Designing a nanobody against an Ascarididae GSKIP domain protein

Target, a GSKIP domain-containing protein from Ascarididae: MASLSLVEEEAMATVNELPFAVDSIAISDALPRTDELIYINITTCEQKSYCLELTAHGWRVVSTRHDHLDEQPENKELSGRYFETAYQFLDVVSPAYRQRFGNKLIAELYKLSNDKEHSPPSERL

Starting binder, a nanobody (VHH): QVQLVETGGGLVQAGGSLRLSCAASGSTSGINYMGWFRQAPGKEREFVATIRLSSGESYYADSVKGRFTISRDNGKNMVYLQMHSLKPEDTAIYYCAAIEVLYPLKIEIKLYWGQGTQVTVSS

Structure prediction before any mutation:
């Protein structure tokens, strides 16, 4: 298997990581794909659909329908914005994502607070 | 290296209030959350509260919801824990933590600790 581009690596990692917090996420099979351009379909837990493009510039909403490129987007604020990560995008649009991420964060923080490698320094004396 | 200094601990009567402060300095790039943990004598350390620095969105342990409020002042690199309706069970050393949540492969967390400040709640 040939090595993956940075865009491909980010797309695949994101699709593997986010199912805990969305209804569905997948790379589009219907839209063009290159080493530098990948489209990702997301359905949030609120049942809202998005298609995003991923390039070296980041993540950008290109439609509120899967597998679509809107020429006249309904929400120009979203379609005109580049997100650095899919997490940043979901943080803006999905209250359910924010809650599920927070729960996961709290669970991980409980684990780490009792891990000897992550223990605080000596107590105040 | 990030450095954290807690202040504001002390002795307070049950039902009282106290405000903890945490100043962050040094290499703060990559730090995207800050929070508070506590450890009572003979017990495991427990999570208290955390705040996302970019948005102010906050998360709390169930035991402190409605009584404690975490807040931030990014201009001063400060995080605060406002504590109300304090109970003897809140007696602990309170530790500030700076938190780096790493993406994209999975949620990975790096923690950086302060030295702690004692809070004692008398009945």
């Amino acid at each position: 298997m040939a090595s993956l581009s940075l865009v491909e690596e980010e797309a695949m990692a994101t699709v593997n990581e986010l199912p805990f917090a969305v209804d569905s996420i997948a790379i589009s099979d219907a839209l063009p794909r290159t080493d530098e351009l990948i489209y990702i379909n997301i359905t949030t837990c609120e049942q809202k659909s998005y298609c995003l493009e991923l390039t070296a510039h980041g993540w950008r909403v290109v439609s509120t329908r899967h597998d679509h490129l809107d020429e006249q987007p309904e929400n120009k604020e979203l379609s005109g914005r580049y997100f650095e990560t899919a997490y940043q995008f979901l943080d803006v649009v999905s209250p359910a994502y924010r809650q599920r991420f927070g729960n996961k964060l709290i669970a991980e923080l409980y684990k780490l607070s009792n891990d000897k490698e992550h223990s605080p320094p000596s107590e105040r004396l | 290296q990030v450095q954290l200094v807690e202040t504001g601990g002390g002795l307070v009567q049950a039902g009282g209030s106290l405000r903890l402060s945490c100043a962050a300095s040094g290499s703060t790039s990559g730090i995207n959350y800050m929070g508070w943990f506590r450890q009572a004598p003979g017990k495991e350390r427990e999570f208290v509260a955390t705040i996302r620095l970019s948005s102010g969105e906050s998360y709390y342990a169930d035991s402190v919801k409605g009584r404690f409020t975490i807040s931030r002042d990014n201009g001063k690199n400060m995080v605060y824990l406002q504590m109300h309706s304090l109970k003897p069970e809140d007696t602990a050393i309170y530790y500030c933590a700076a938190i780096e949540v790493l993406y994209p492969l999975k949620i990975e967390i790096k923690l950086y600790w302060g030295q702690g400040t004692q809070v004692t709640v008398s009945s």

The site is mostly helical, taking in target Tyr87, Asp91 and the stretch from Arg98 to Ser113, along with the loop around His118. The nanobody meets it with its three CDR loops and its framework. All structures and outcomes here are computed predictions, untested by experiment.

Residues are numbered sequentially along each chain, without an antibody numbering scheme. Each trial makes replacements in the template, the best binder so far, and only an improvement is carried forward.

1. Problem: In the binder, Tyr33 (CDR1) rests on target Phe101 and Leu105, while Ile99 and Tyr103 (CDR3) meet target Leu109 and Tyr87 respectively. Is Y33H+I99L+Y103W predicted to favour binding? Solution: No, it is unfavourable. Binder Leu99 keeps its partner and Trp103 adds target Phe101, but His33 only grazes its two. The smaller, more polar ring may cover this hydrophobic patch poorly, though no replacement is isolated.

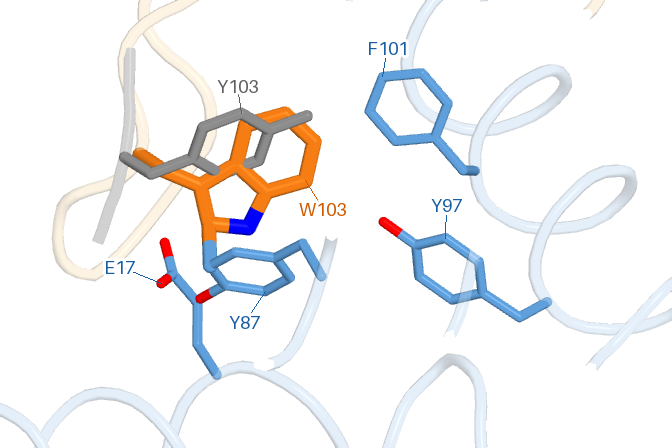
Y103W near target Glu17, Tyr87, Tyr97 and Phe101, with the old side chain gray, the new one orange and target residues blue. Here and below, any dashes link polar atoms that lie close in one sampled model; the text goes by what most predictions agree on, which may be fewer bonds.

2. Problem: Binder Glu57 (CDR2) lies against target Arg98 and forms a salt bridge with it. Which way does predicted binding move with E57D? Solution: It stays about flat, so the template stands. The shorter Asp57 gives up the packing but keeps the bridge, suggesting that either acid can serve.

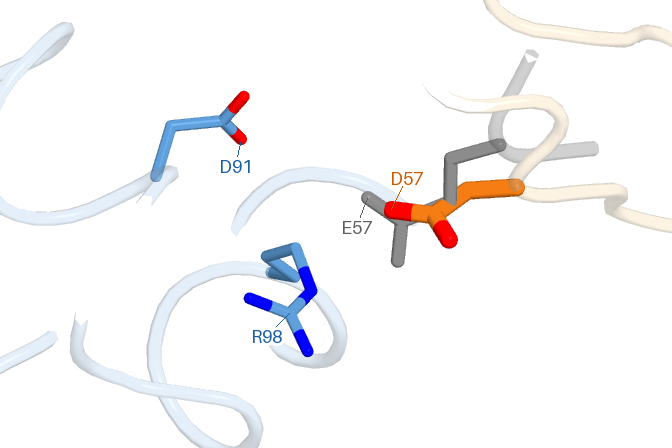
E57D with target Asp91 and Arg98.

3. Problem: Binder Arg52 (CDR2) pairs with target Asp91, Tyr59 (CDR2) covers target Gly102 and Ile106, and Leu111 (CDR3) touches target Leu112 and His118. Is R52S+Y59H+L111V estimated to strengthen, weaken or preserve binding? Solution: It weakens binding, by this estimate. The binder cannot be placed reliably, so its contacts are unknown. Shrinking three interface side chains together may remove too much surface.

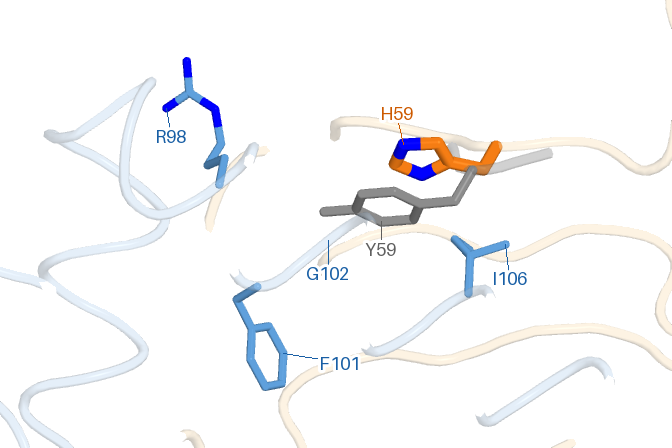
Y59H with target Arg98, Phe101, Gly102 and Ile106.

4. Problem: Binder Glu57 bridges to target Arg98, Tyr59 covers target Gly102 and Ile106, and Lys106 (CDR3) brushes target Glu17. Is E57D+Y59F+K106P likely to strengthen binding? Solution: Yes, the prediction improves, and this becomes the template. Asp57 keeps the bridge, Phe59 adds target Gln99, and Pro106 still only brushes Glu17. Binder Pro104 gains target Phe101 and binder Leu105 gains target Phe20 and Lys104, while binder Trp113 loses target Pro121. Proline may steady CDR3, but this trial cannot divide the credit.

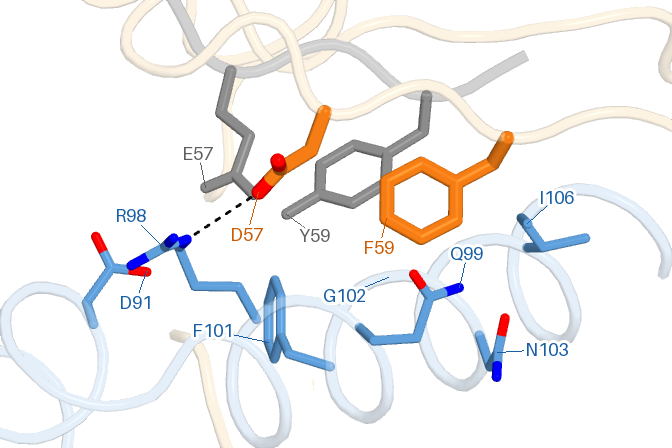
Y59F and E57D with target Asp91, Arg98, Gln99, Phe101, Gly102, Asn103 and Ile106.

5. Problem: Binder Pro104 (CDR3) sits against target Tyr87 and Phe101. Does P104R strengthen or weaken the modelled complex? Solution: It weakens it. Arg104 finds no lasting partner, binder Leu105 loses target Phe20 and Lys104, and binder Ile107 loses target Leu105. A flexible, charged residue probably suits the aromatic patch poorly and unsettles the loop.

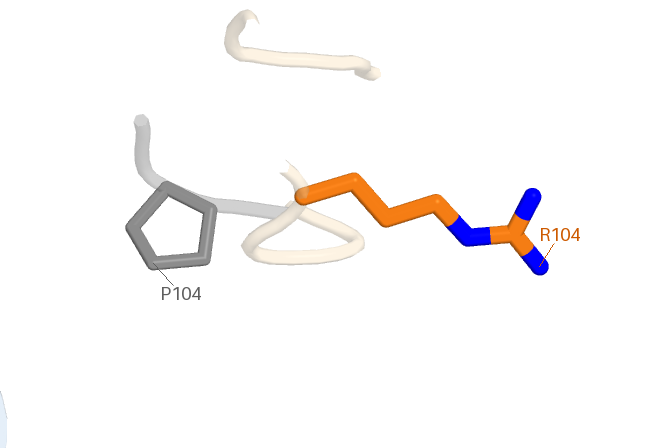
P104R, with the old binder laid onto the new pose and no target residue close enough to draw.

6. Problem: Binder Asp57 pairs with target Arg98. In CDR3, Ile109 touches target Leu105, Leu109 and Leu112, and Leu111 touches target Leu109. Is D57W+I109L+L111W a favourable change in the prediction? Solution: No, it is strongly unfavourable, and no dependable binding position emerges. Removing the acid or crowding the target's leucines could be responsible, but the causes cannot be separated.

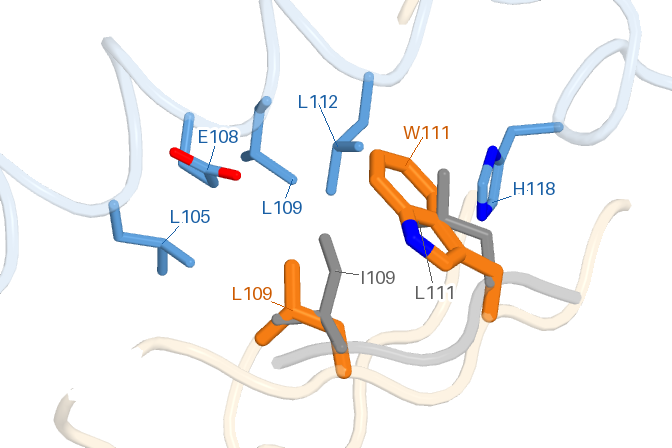
I109L and L111W with target Leu105, Glu108, Leu109, Leu112 and His118.

7. Problem: Binder Asp57 bridges to target Arg98, Phe59 covers target Gln99, Gly102 and Ile106, and Tyr103 now has no consistent partner. In which direction does computed binding go with D57W+F59N+Y103V? Solution: Sharply downward. Trp57 lies against Arg98 and Gln99 without a salt bridge, Asn59 retains only Ile106, and Val103 has no stable contact. A like-charge approach between binder Arg52 and target Arg98 disappears, but losing both the acid and the phenyl ring plausibly outweighs that relief.

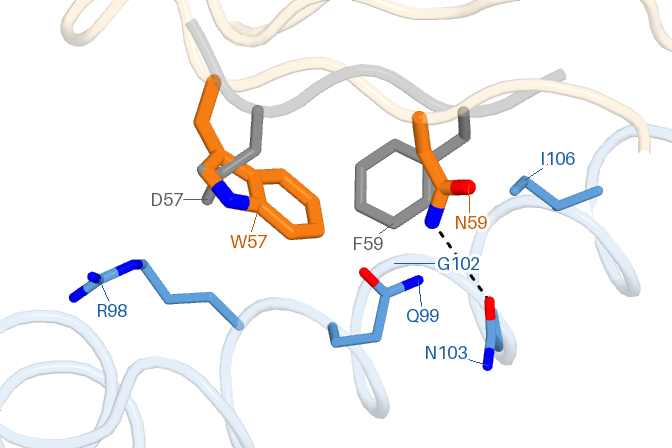
F59N and D57W with target Arg98, Gln99, Gly102, Asn103 and Ile106.

8. Problem: Binder Ser55 (CDR2) makes only glancing contact with target Arg98. What is the best estimate of how S55F affects binding? Solution: It is predicted to strengthen binding and joins the template. Phe55 lies across target Asp91, Val92 and Arg98, binder Asp57 gains packing against Arg98, and binder Arg52 no longer crowds that like charge. The ring probably buries surface that serine is too small to reach.

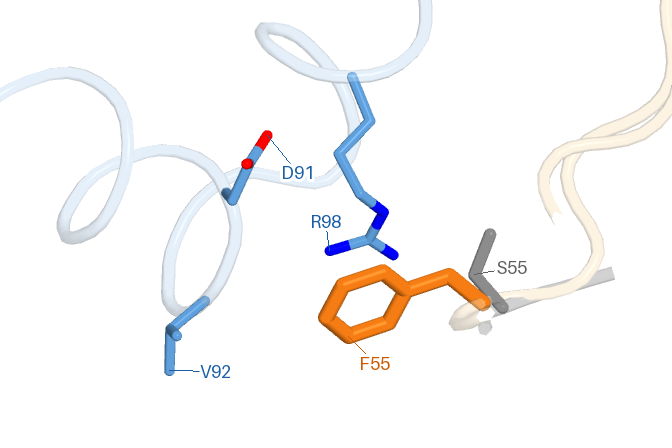
S55F with target Asp91, Val92 and Arg98.

9. Problem: Binder Pro106 lightly brushes target Glu17. Is P106L likely to strengthen binding? Solution: No, it is predicted to weaken it. Leu106 holds no contact, and binder Leu105 loses target Phe20 and Lys104, the partners it gained when the proline arrived. This suggests that Pro106 works by shaping the loop and positioning its neighbour.

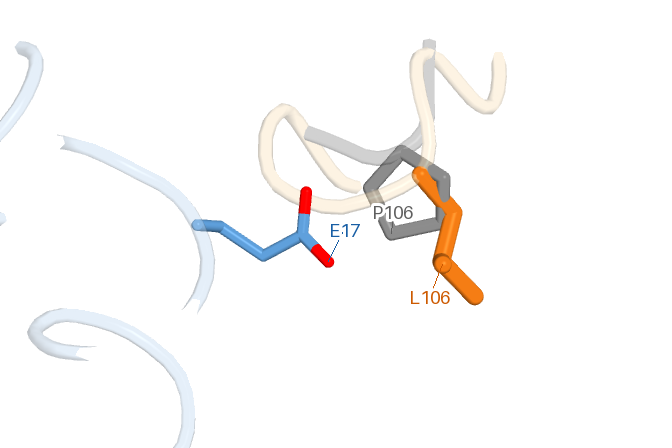
P106L with target Glu17.

10. Problem: Binder Tyr33 rests on target Phe101 and Leu105. Does Y33G make the predicted complex stronger or weaker? Solution: Weaker. Gly33 loses both contacts, and binder Phe59 loses target Gln99. Binder Thr50 and Arg52 pick up target Leu109 and Phe101 respectively, but apparently cannot replace a large ring over the hydrophobic patch.

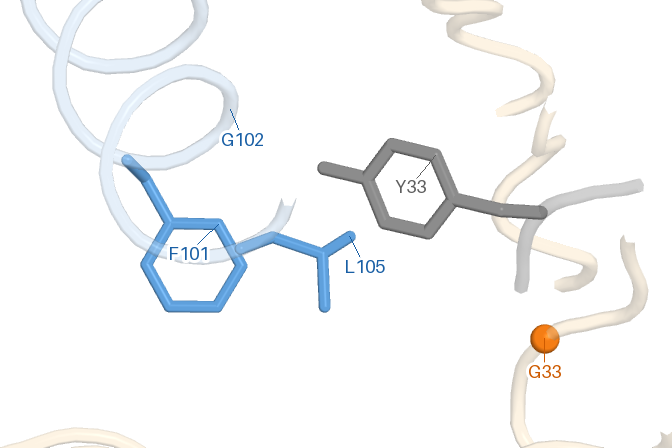
Y33G with target Phe101, Gly102 and Leu105.

11. Problem: Binder Phe59 covers target Gln99, Gly102 and Ile106. Is F59Y expected to be favourable for binding? Solution: No, the prediction is unfavourable. Tyr59 keeps all three partners and even hydrogen bonds to the backbone of target Arg98, so the contacts do not explain the decline. Stripping water from the hydroxyl may cost more than the bond returns.

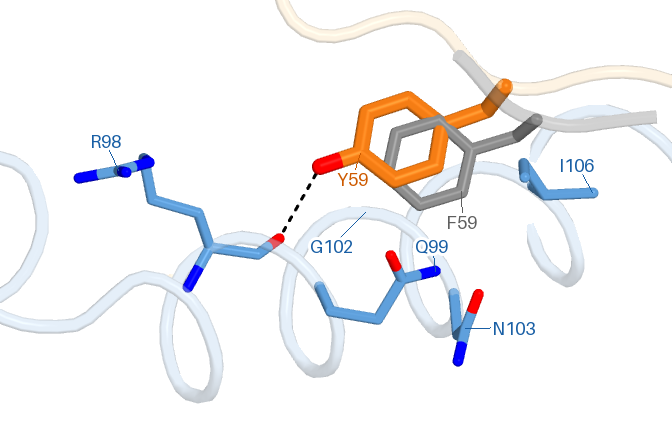
F59Y with target Arg98, Gln99, Gly102, Asn103 and Ile106.

12. Problem: Binder Pro104 nestles against target Tyr87 and Phe101. Where does predicted binding move with P104W? Solution: Downward. Trp104 keeps both partners and binder Leu105 gains target Leu18, so contacts alone give no reason. Since arginine also fares worse here, proline's compact shape and backbone restraint may be what matters.

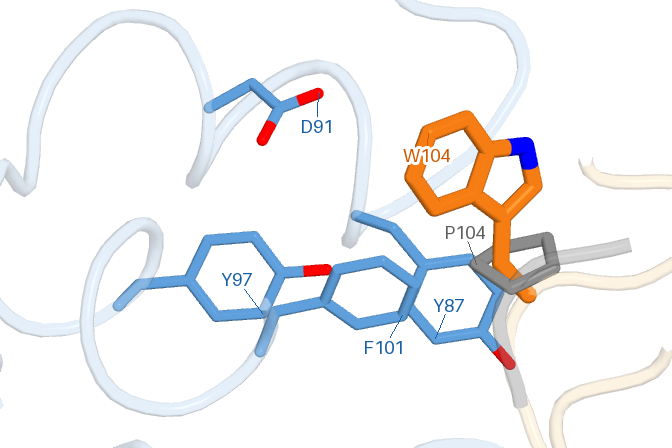
P104W with target Tyr87, Asp91, Tyr97 and Phe101.

13. Problem: Binder Arg52 forms a salt bridge with target Asp91. Is R52P estimated to strengthen, weaken or preserve binding? Solution: It greatly weakens binding, by this estimate. Pro52 has no persistent contact, and binder Tyr33 loses target Phe101. New framework contacts with target Tyr110, Ser113 and Asn114 do not compensate. Proline may distort CDR2 or leave a gap, so the lost bridge need not be the cause.

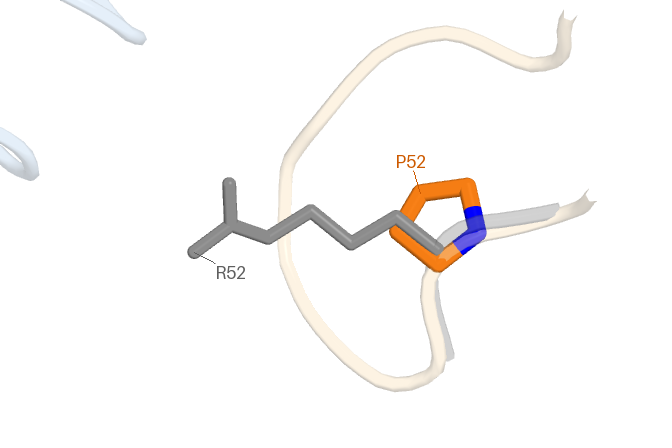
R52P, with the old binder laid onto the new pose and no target residue near enough to draw.

14. Problem: Binder Tyr33 meets target Phe101 and Leu105, Pro104 meets target Tyr87 and Phe101, and Pro106 skims target Glu17. Is Y33S+P104M+P106L likely to strengthen binding? Solution: No, the predicted effect is weakening. All three new residues merely graze the target, and binder Leu105 loses target Phe20, Tyr87 and Lys104, despite gains at binder Arg45 and Thr50. This fits the earlier single replacements at these positions, without showing which matters most.

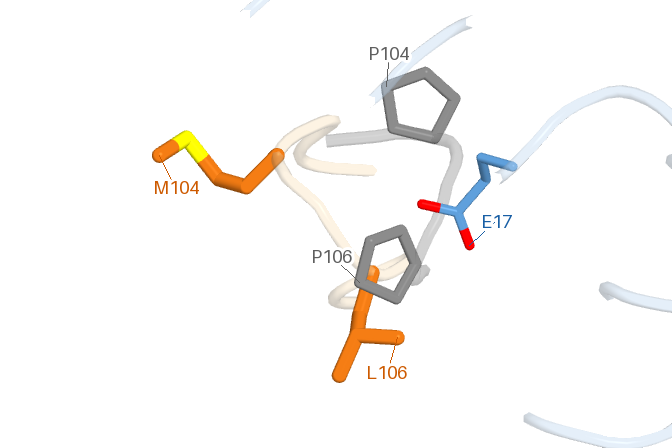
P104M and P106L near target Glu17, with the old binder laid onto the new pose.

15. Problem: Binder Arg52 pairs with target Asp91, in a region that also holds target Arg98. Does R52F strengthen or weaken the computed complex? Solution: It strengthens it and enters the template. Phe52 gives up the salt bridge and lies against both Asp91 and Arg98. The bridge is therefore dispensable in this template: a large neutral ring probably fills the space, as proline cannot, without putting positive charge near Arg98.

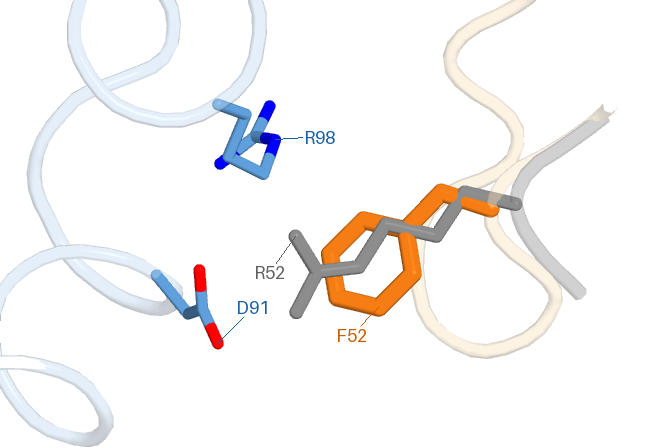
R52F with target Asp91 and Arg98.

16. Problem: Binder Phe59 covers target Gln99, Gly102 and Ile106, Pro104 touches target Tyr87 and Phe101, and Ile109 touches target Leu105 and Leu112. Is F59Y+P104V+I109L predicted to be favourable? Solution: No, unfavourable. Tyr59 bonds to the target Arg98 backbone but loses Gln99, Val104 keeps both partners, and binder Leu109 adds target Glu108 and Leu109. These contacts hardly explain the result. Restoring the hydroxyl and removing the proline may both contribute, as earlier trials suggest.

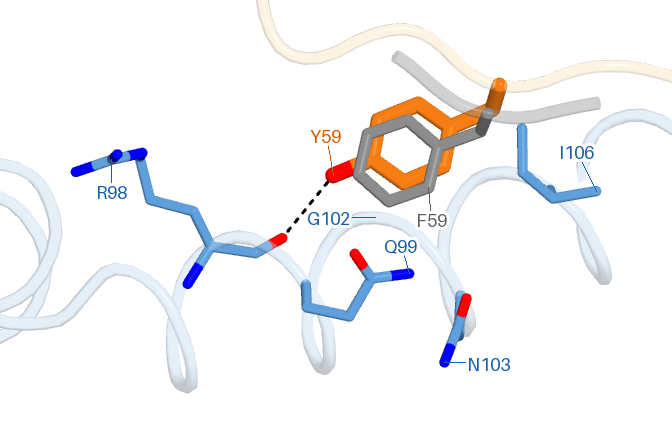
F59Y with target Arg98, Gln99, Gly102, Asn103 and Ile106.

17. Problem: Binder Ile107 (CDR3) lies against target Phe101, Lys104, Leu105 and Glu108. Which way does modelled binding move with I107V? Solution: It stays roughly level, and the template is unchanged. Val107 keeps Phe101 and Glu108 and loses the other two, suggesting that the extra methyl group contributes little.

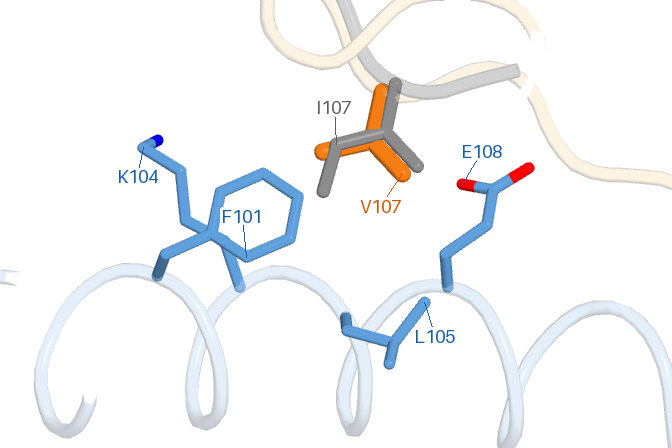
I107V with target Phe101, Lys104, Leu105 and Glu108.

The best design comes from trial 15 and carries R52F+S55F+E57D+Y59F+K106P. It is predicted to bind far better than the starting nanobody, with a confidently modelled interface.

Final binder: QVQLVETGGGLVQAGGSLRLSCAASGSTSGINYMGWFRQAPGKEREFVATIFLSFGDSFYADSVKGRFTISRDNGKNMVYLQMHSLKPEDTAIYYCAAIEVLYPLPIEIKLYWGQGTQVTVSS

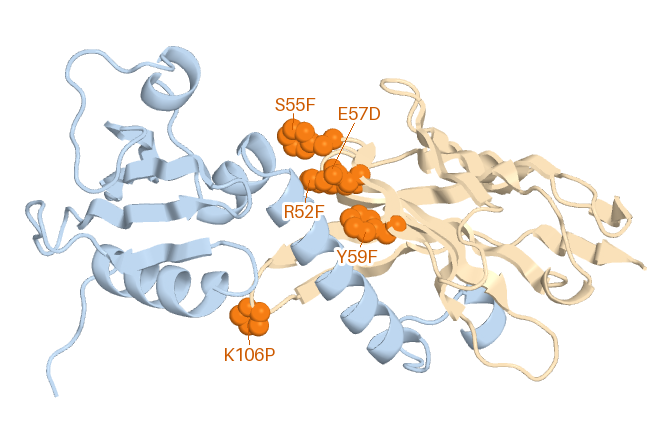
The whole final complex, with the target pale blue, the binder pale orange and side chains that differ from the start as orange spheres.

For this target, the predictions favour phenylalanines at binder positions 52 and 55 around target Asp91 and Arg98, and another at 59 over target Gly102 and Ile106. An acid at 57 pairs with target Arg98, and aspartate and glutamate do about equally well.

The hydrophobic face formed by target Phe101, Leu105, Leu109 and Leu112 is met by binder Tyr33 and the aliphatic residues at 99, 107, 109 and 111, with valine tolerated at 107. Prolines at 104 and 106 are preferred, probably because they hold binder Leu105 against the target. Binder framework residues Phe37, Arg45, Phe47 and Trp113 extend the interface towards the target's tail, though no trial varies them.

The predictions argue against a small residue at binder position 33, proline at 52, tyrosine at 59 and replacing either CDR3 proline. Tryptophan at 57 is also suspect, although it appears only in combinations. An added hydrogen bond or extra contacts do not by themselves mean better predicted binding.